How does a protein grip a site that mixes greasy and aromatic side chains with charges and exposed backbone? It has to cover the nonpolar surface without crowding it, and find partners for the polar groups it buries. Here the target is a nuclear transport factor 2 family protein from Hyphomicrobiales, and the binder is a nanobody. Every structure and binding verdict below comes from computation rather than measurement.

Target sequence: MAKMDMDGLWMVERAFWLDGVEAYEANLHDEAVMVFPGLGILDREAIIDSIRHAPRWTQLEMSDQRAITAGTTAVLAYAAEGRREGAEPYRARCISTYVKRPEGWRMISHQQTPV

Starting nanobody: QVQLVESGGGLVQAGDSLRLSCAASGRTSGRYPMGWFRQALGKEREFVAVISWKGDNTYYTDSVKGRFTISRDNAKNTVYLQMNSLKPEDTAVYYCARIYLRMGFDVTSPDDVEYWGQGTQVTVSS

Modelled complex:
């Protein structure tokens, strides 16, 4: 049960990188925040508006994955390497926090530290 | 569908100031970061500055920190670059950029630029 929930959360984390705005609309908590390098803290509305037309990452490698659960809270930490056609890879260490809602898990925060 | 038009470039002497403007027209809805890049003759286009949609977060390349200030007026769909204490090495074509925001983006990379302006020349004589 707990292991299957964690595998599902890793799939959702990948979807935030690889899928379109629909993944954000489905999986972001109403009060979610993200911290991006050089842009500070964005709330859900700003995240969704900005992502809506963004091109997809074509590849994502995740490594050094750690997952911690505490009741209805789960934290994913990992190293990411994202690739897009014609560009140098993007590398960062990332952390995401999910909370369990009646309708399912929702991401409430995300942060990246570029390497 | 979106057009970005820079203005305010010109020829100045070292130590002078210039203010660049970038007016956006067309389909300007949405909350996008905006930035400035520059390209000196014979060099690759490089990041200068970026500003968040709300204007509350800015980031600069090291060589312009303390001298350049990026700002925006969302009611006018306009982004500005105030350039103080100009140096000959600031000579370049300056490009306005509208930037995609996505999970895992590099704010300094031209690969995250959705729309470029046509550029405005800034020349700083010694």
């Amino acid at each position: 049960m707990a292991k299957m929930d964690m595998d599902g959360l890793w799939m959702v984390e990948r979807a935030f990188w690889l899928d379109g705005v629909e993944a954000y609309e489905a999986n972001l908590h109403d009060e979610a925040v993200m911290v991006f390098p050089g842009l500070g803290i964005l709330d859900r509305e700003a995240i969704i508006d900005s992502i809506r037309h963004a091109p997809r990452w074509t590849q994502l490698e995740m490594s050094d994955q750690r997952a911690i659960t505490a009741g209805t809270t789960a934290v994913l930490a990992y190293a990411a390497e994202g690739r897009r056609e014609g560009a140098e890879p993007y590398r960062a260490r990332c952390i995401s926090t999910y909370v369990k809602r009646p309708e399912g898990w929702r991401m409430i925060s995300h942060q990246q530290t570029p390497v | 569908q979106v057009q970005l038009v820079e203005s305010g470039g010109g020829l100045v002497q070292a130590g002078d100031s210039l203010r660049l403007s970038c007016a956006a027209s067309g389909r300007t809805s949405g909350r996008y970061p905006m930035g400035w890049f520059r390209q000196a003759l014979g060099k690759e286009r490089e990041f200068v500055a970026v500003i968040s949609w709300k204007g509350d977060n800015t980031y600069y390349t090291d060589s312009v920190k303390g001298r350049f200030t990026i700002s925006r007026d969302n009611a006018k769909n306009t982004v500005y670059l105030q350039m103080n204490s100009l140096k000959p090495e600031d000579t370049a074509v300056y490009y306005c950029a509208r930037i995609y925001l996505r999970m895992g983006f590099d704010v300094t990379s031209p690969d995250d630029v959705e729309y470029w302006g046509q550029g405005t020349q800034v020349t700083v004589s010694s």

Residues are numbered sequentially along each chain, not by an antibody scheme. Each trial edits the current lead, initially the starting nanobody, and edits carry forward only if the variant improves on it. The edits all fall in the binder's three recognition loops, CDR1, CDR2 and CDR3.

## Trial 1: Positions 100 and 104

Q: Is the Y100P/G104V variant predicted to lose affinity for the target?

A: Yes, predicted affinity is lost, and no reliable pose emerges. In CDR3, Tyr100 rests on the target's His53, Ala54 and Pro55, while Gly104 grazes its Trp17, Phe36, Trp57, Tyr90 and Gln112. Proline may constrain the loop, or valine may crowd a space that suits glycine.

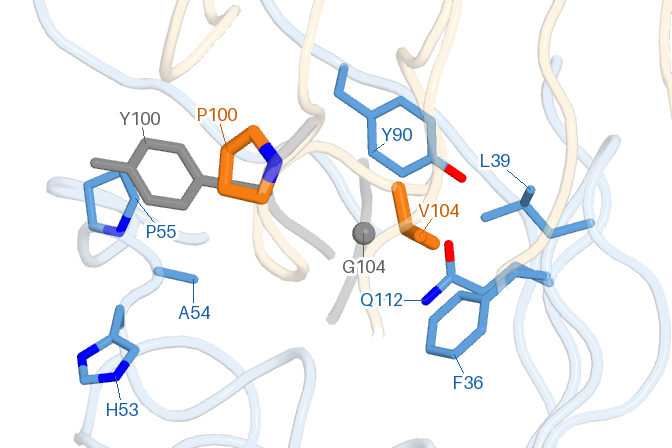
G104V/Y100P laid onto the earlier pose near target Phe36, His53, Pro55 and Tyr90, with old side chains gray, new ones orange and target residues blue. Here and below, any dashes link polar atoms that lie close in one sampled model; a bond that most other predictions lack is treated as absent in the text.

## Trial 2: Positions 58, 103 and 111

Q: Should T58Y/M103L/D111Q bind more tightly or more loosely than the current lead?

A: More loosely, by prediction, with its placement uncertain. Thr58 has no steady contact, and Asp111 leans on the target's Ala87. Met103 nestles against the target's Phe16, Trp17 and His110, so branched leucine may fit poorly there, though the other edits could contribute.

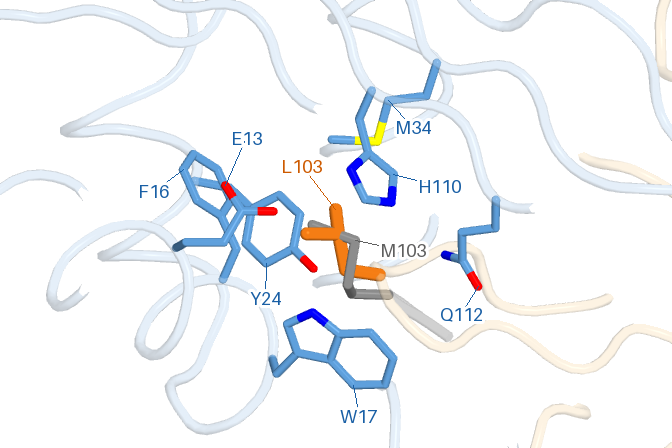
M103L beside target Phe16, Trp17, Tyr24 and His110.

## Trial 3: Position 57

Q: Does N57T compromise predicted binding?

A: Yes, it does, leaving no dependable pose. Asn57 in CDR2 touches the target's Leu39 and hydrogen-bonds to its backbone. Threonine is also polar, but perhaps too short to make that bond.

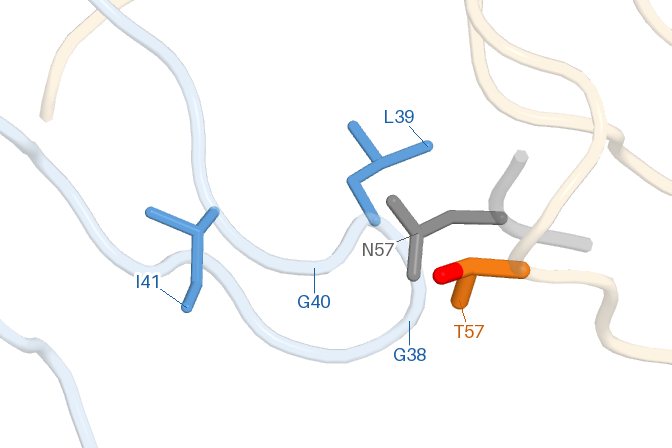
N57T beside target Gly38, Leu39 and Gly40.

## Trial 4: Positions 31, 52 and 59

Q: Does R31H/S52F/Y59T lose affinity in the model?

A: Yes, modelled affinity falls, and the complex is unresolved. Arg31 in CDR1 forms salt bridges with the target's Glu45 and Asp49, which a shorter, mostly neutral histidine would struggle to keep. The variant also adds bulk at Ser52, by the target's Leu39, and removes the Tyr59 ring from the target's Gly38. Any of these could matter.

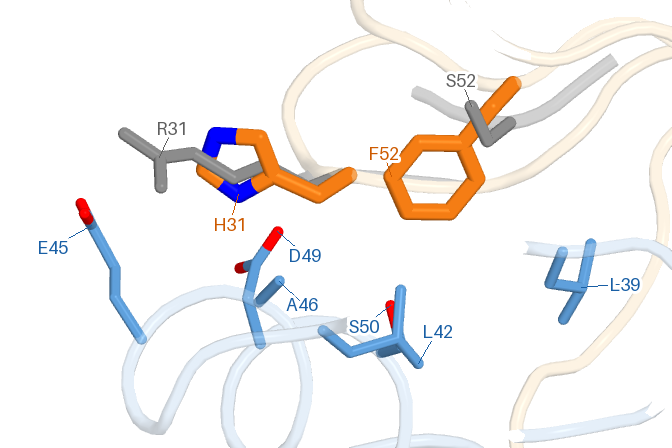
R31H/S52F near target Leu39, Glu45 and Asp49.

## Trial 5: Position 101

Q: Would you expect L101Y to bind more tightly or more loosely than the current lead?

A: More loosely, says the prediction, which cannot place it with confidence. Leu101 in CDR3 sits against the target's Phe36, Leu42 and Ser50. Tyrosine is probably too large for this mostly greasy recess.

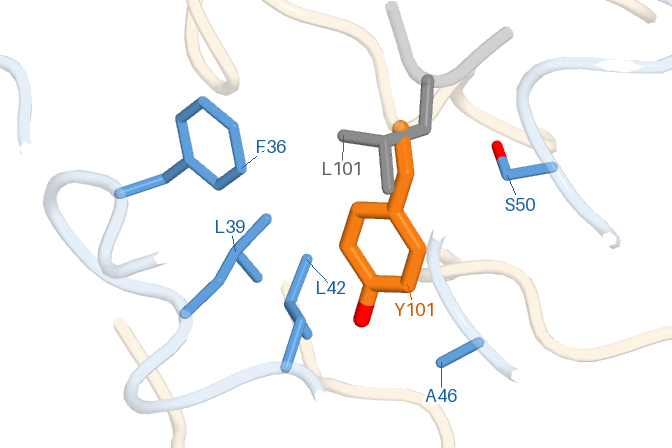
L101Y beside target Phe36, Leu42 and Ser50.

## Trial 6: Positions 32 and 111

Q: Is Y32L/D111R expected to compromise binding?

A: Yes, computed binding suffers, and the pose is unreliable. Tyr32 only brushes the target's Ser50 and His53. Replacing Asp111 with arginine puts positive charge near the target's Arg84, so repulsion is plausible, though losing the ring may also count.

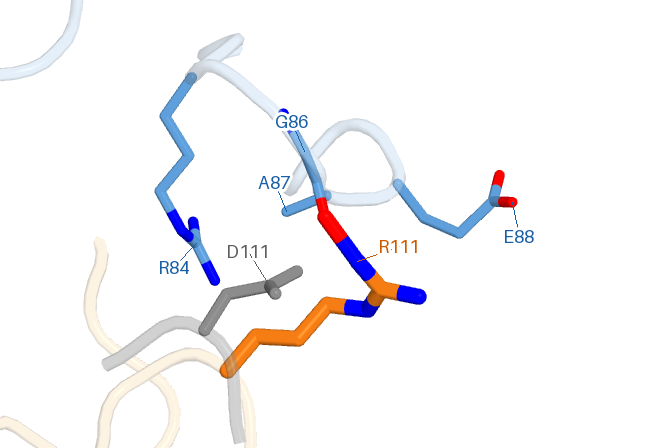
D111R near target Arg84, Ala87 and Glu88.

## Trial 7: Position 106

Q: Does the D106G variant lose predicted affinity?

A: Yes, it does, and no clear binding position appears. Asp106 in CDR3 lies against the target's Tyr90. Glycine removes that side chain and may also make the loop too flexible.

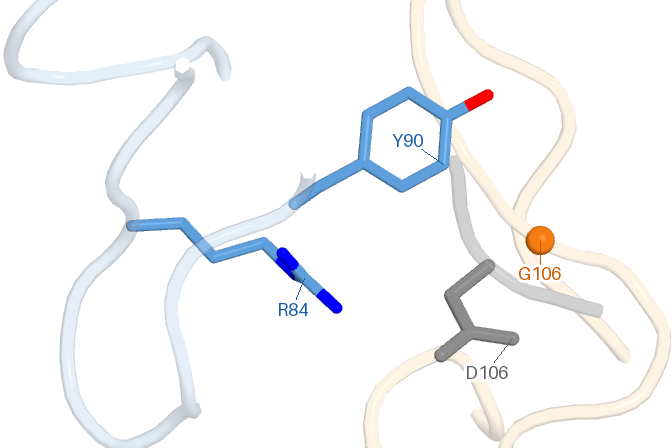
D106G near target Arg84 and Tyr90.

## Trial 8: Positions 32, 52 and 101

Q: Is Y32D/S52T/L101K modelled to bind more tightly or more loosely than the current lead?

A: More loosely in the model, with no trustworthy arrangement. Lysine would bring charge to the target's greasy Phe36 and Leu42, and aspartate at binder position 32 would approach the target's acidic Asp49. Both look costly, but this trial cannot separate them from the modest change at 52.

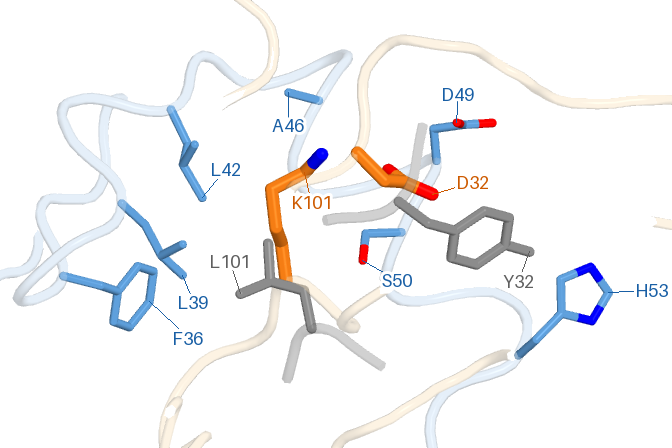
L101K/Y32D near target Phe36, Leu42, Asp49 and His53.

## Trial 9: Positions 52, 104 and 112

Q: Does S52H/G104A/D112Y compromise binding in the prediction?

A: Yes, predicted binding weakens, and the docking is doubtful. Tyrosine cannot reproduce the salt bridge from the binder's Asp112 to the target's Arg84. The other edits enlarge Ser52 and Gly104, both already brushing the target, so crowding is possible too.

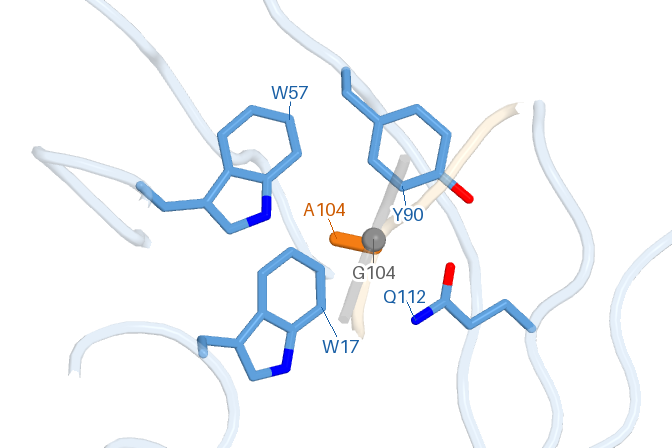
G104A among target Trp17, Trp57, Tyr90 and Gln112.

## Trial 10: Positions 52, 106 and 109

Q: Is S52P/D106R/S109T computed to lose affinity?

A: Yes, computed affinity drops, without a convincing pose. Asp106 touches the target's Tyr90, and Ser109 skims its Arg84. An arginine in this neighbourhood may be repelled, while proline may distort CDR2.

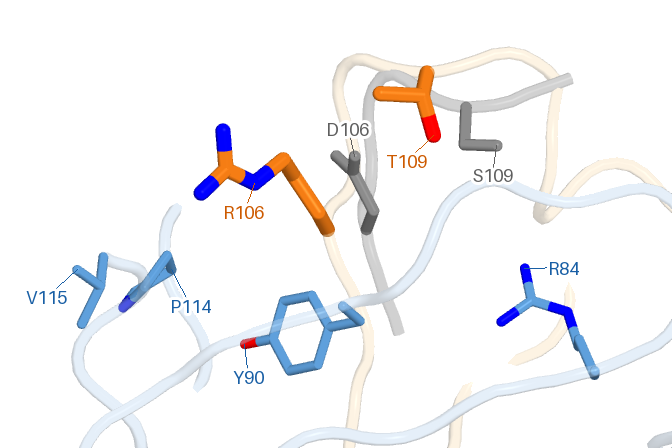
D106R/S109T near target Arg84 and Tyr90.

## Trial 11: Position 59

Q: Should Y59L bind more tightly or more loosely than the current lead?

A: More loosely is the prediction, and the orientation is uncertain. Tyr59 in CDR2 covers the target's Gly38. Glycine leaves backbone exposed, which a flat ring probably covers better than branched leucine does.

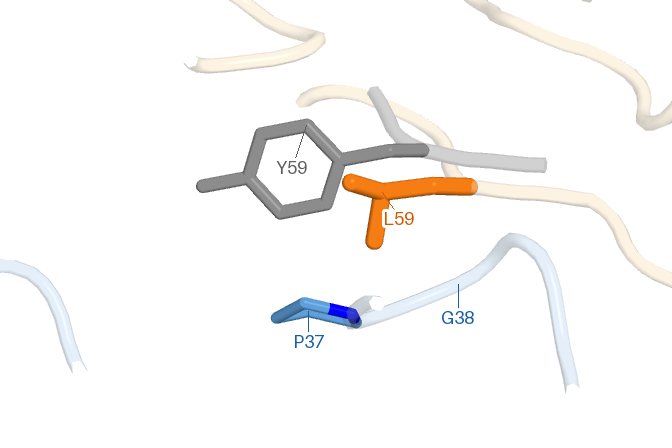
Y59L beside target Pro37 and Gly38.

## Trial 12: Positions 32, 33 and 104

Q: Does Y32L/P33Y/G104W compromise modelled binding?

A: Yes, it does, and no credible complex forms. CDR1 loses both the Tyr32 ring and Pro33, which touches the target's Leu39. Tryptophan may also overfill the space around Gly104. Every variant enlarging that glycine has fared worse, although always alongside other edits.

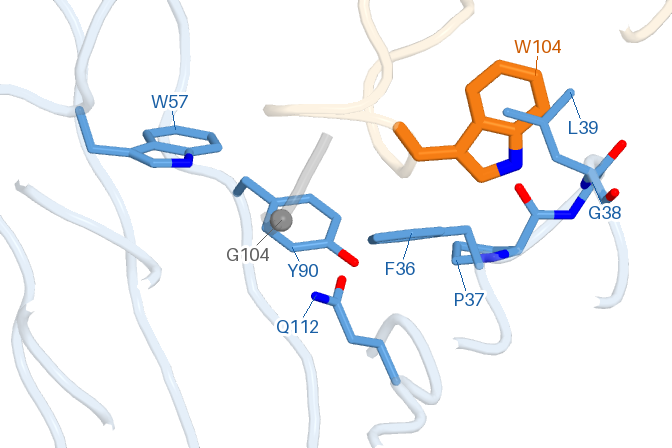
G104W laid onto the earlier pose near target Phe36, Trp57, Tyr90 and Gln112.

## Trial 13: Position 103

Q: Is the M103V variant predicted to lose affinity?

A: Yes, predicted affinity is lost, along with any assured pose. Met103 reaches the target's Phe16, Trp17 and His110, while its backbone hydrogen-bonds to the target's Tyr24 and Trp57. Valine is greasy but short and branched. With the leucine variant, this suggests that the pocket prefers a long, flexible chain.

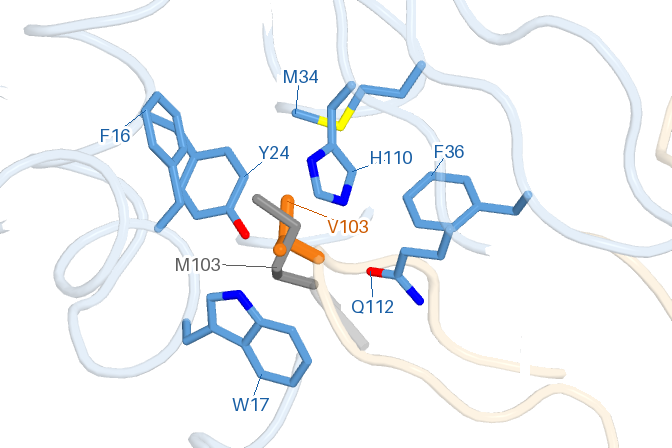
M103V beside target Phe16, Trp17, Tyr24 and His110.

## Trial 14: Positions 52 and 101

Q: Would you expect S52T/L101V to bind more tightly or more loosely than the current lead?

A: Far more tightly, by prediction, so it replaces the starting nanobody as the current lead. Thr52 settles against the target's Leu39, which serine only grazed. Val101 keeps leucine's contacts with the target's Phe36, Leu42 and Ser50, and its backbone now hydrogen-bonds to Ser50.

CDR1 adjusts too. Arg31 trades its salt bridge with the target's Asp49 for a backbone hydrogen bond and gives up its bond to Ser50, while Tyr32 bonds to the Asp49 backbone. A compact valine may let the loops seat better, but neither edit is tested alone.

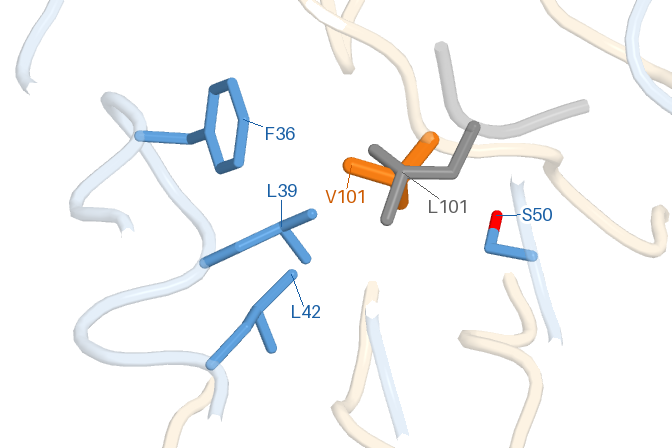
L101V beside target Phe36, Leu39, Leu42 and Ser50.

## Trial 15: Positions 32, 33 and 111

Q: Is Y32L/P33I/D111S expected to compromise binding?

A: Yes, predicted binding is weaker, so these edits are dropped. Leu32 makes no steady contact, whereas tyrosine engaged the target's Asp49 and Ser50. Ile33 still touches the target's Leu39, Ser111 shifts from its Ala87 to its Arg84, and the binder's Met103 loses touch with the target's Met34. The missing ring at 32 is a plausible cause, though unproven.

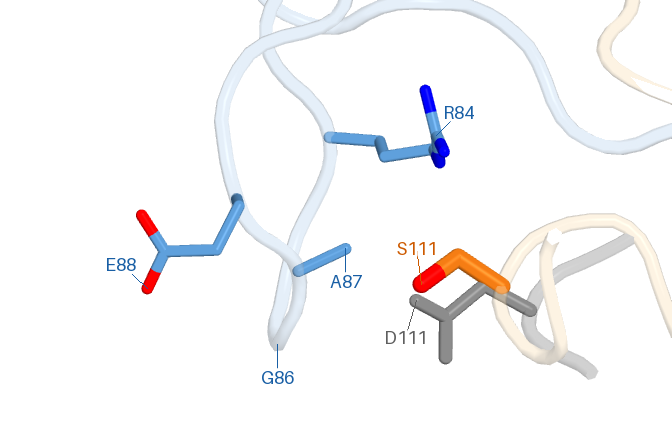
D111S near target Arg84, Ala87 and Glu88.

## Trial 16: Positions 32, 100 and 102

Q: Does Y32F/Y100V/R102M lose affinity in the model?

A: No, it gains predicted affinity and becomes the current lead. Phe32 forfeits the hydrogen bond but lies against the target's Asp49, Ser50 and His53, suggesting that the ring matters more than the hydroxyl. Val100 touches the target's His53 and Ala54, where tyrosine touched Ala54 and Pro55.

Arg102 sat close to the target's Arg84. Neutral Met102 packs against that residue, Ala54 and Pro55, presumably relieving repulsion. The binder's Asp111 also gains hydrogen bonds to the target's Arg84 and Glu88, although Met103 loses its bond to the target's Tyr24. The edits share the credit.

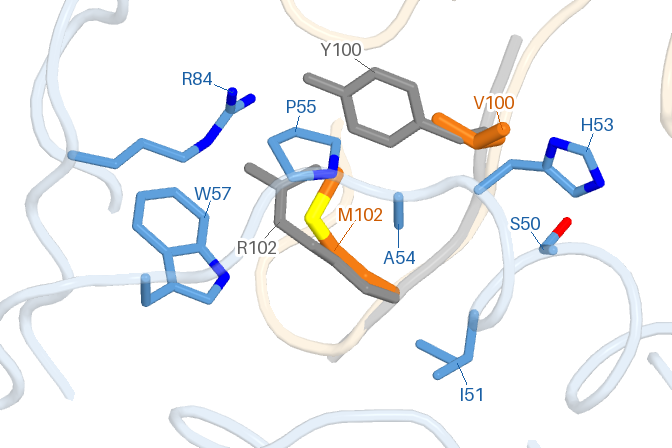
R102M/Y100V near target His53, Ala54, Pro55 and Arg84.

## Trial 17: Position 52

Q: Should T52N bind more tightly or more loosely than the current lead?

A: More tightly, the model predicts, and the edit is kept. Thr52 only rested on the target's Leu39, whereas Asn52 hydrogen-bonds to its backbone. The binder's Asn57 gives up its own bond there and packs against Leu39 instead. Asn52 may be the better-placed partner, since the gain comes even as the binder's Lys54 loses its salt bridge to the target's Asp43.

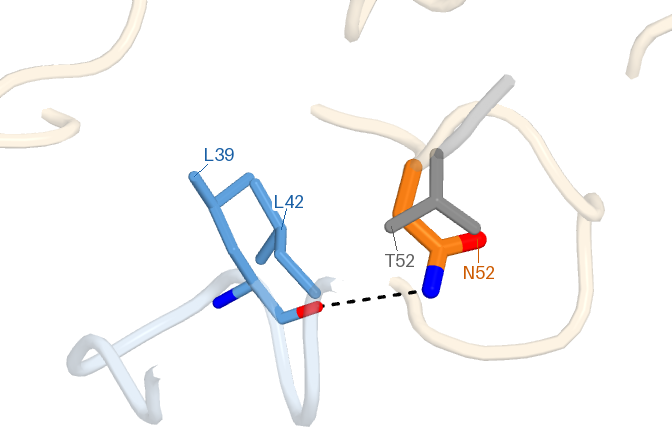
T52N beside target Leu39 and Leu42.

## What the target wants

The best design overall carries Y32F/S52N/Y100V/L101V/R102M. It is predicted to bind far better than the starting nanobody, with a confidently modelled interface.

Final nanobody: QVQLVESGGGLVQAGDSLRLSCAASGRTSGRFPMGWFRQALGKEREFVAVINWKGDNTYYTDSVKGRFTISRDNAKNTVYLQMNSLKPEDTAVYYCARIVVMMGFDVTSPDDVEYWGQGTQVTVSS

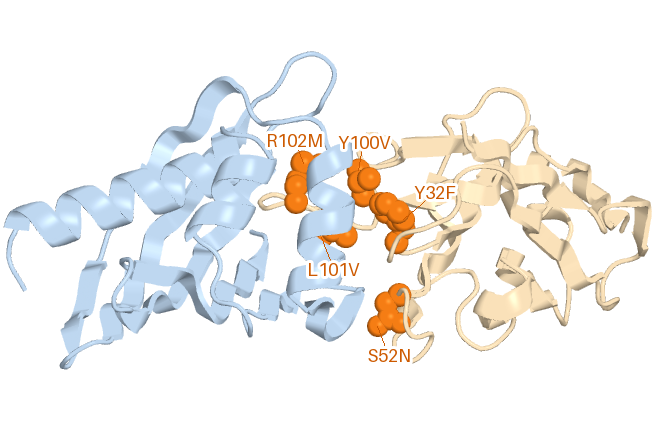
The whole final complex, with the target pale blue, the binder pale orange and side chains that differ from the start as orange spheres.

The predictions favor a nonpolar CDR3 core with carefully sized side chains. Val100 lies by the target's His53 and Ala54, Val101 against its Phe36 and Leu42, and Met102 over its Pro55. Long, unbranched Met103 reaches the target's Phe16 and Trp17, followed by tiny Gly104 and by Phe105, which covers the target's Phe36 and Leu39.

Around that core, they favor aromatic rings at binder positions 32 and 59, and asparagines at 52 and 57 to engage the target's Leu39 and its backbone. Asp106 stays against the target's Tyr90. Charges complement their neighbours, with the binder's Arg31 facing the target's Glu45, and its Asp111 and Asp112 near the target's Arg84.

The predictions argue against a large ring at binder position 101, shortening 103, stripping the side chain from 106 and losing the ring at 59. Less certainly, because those edits came in groups, they also disfavor charge at 101, leucine at 32, bulk at 104 and positive charge near the target's Arg84.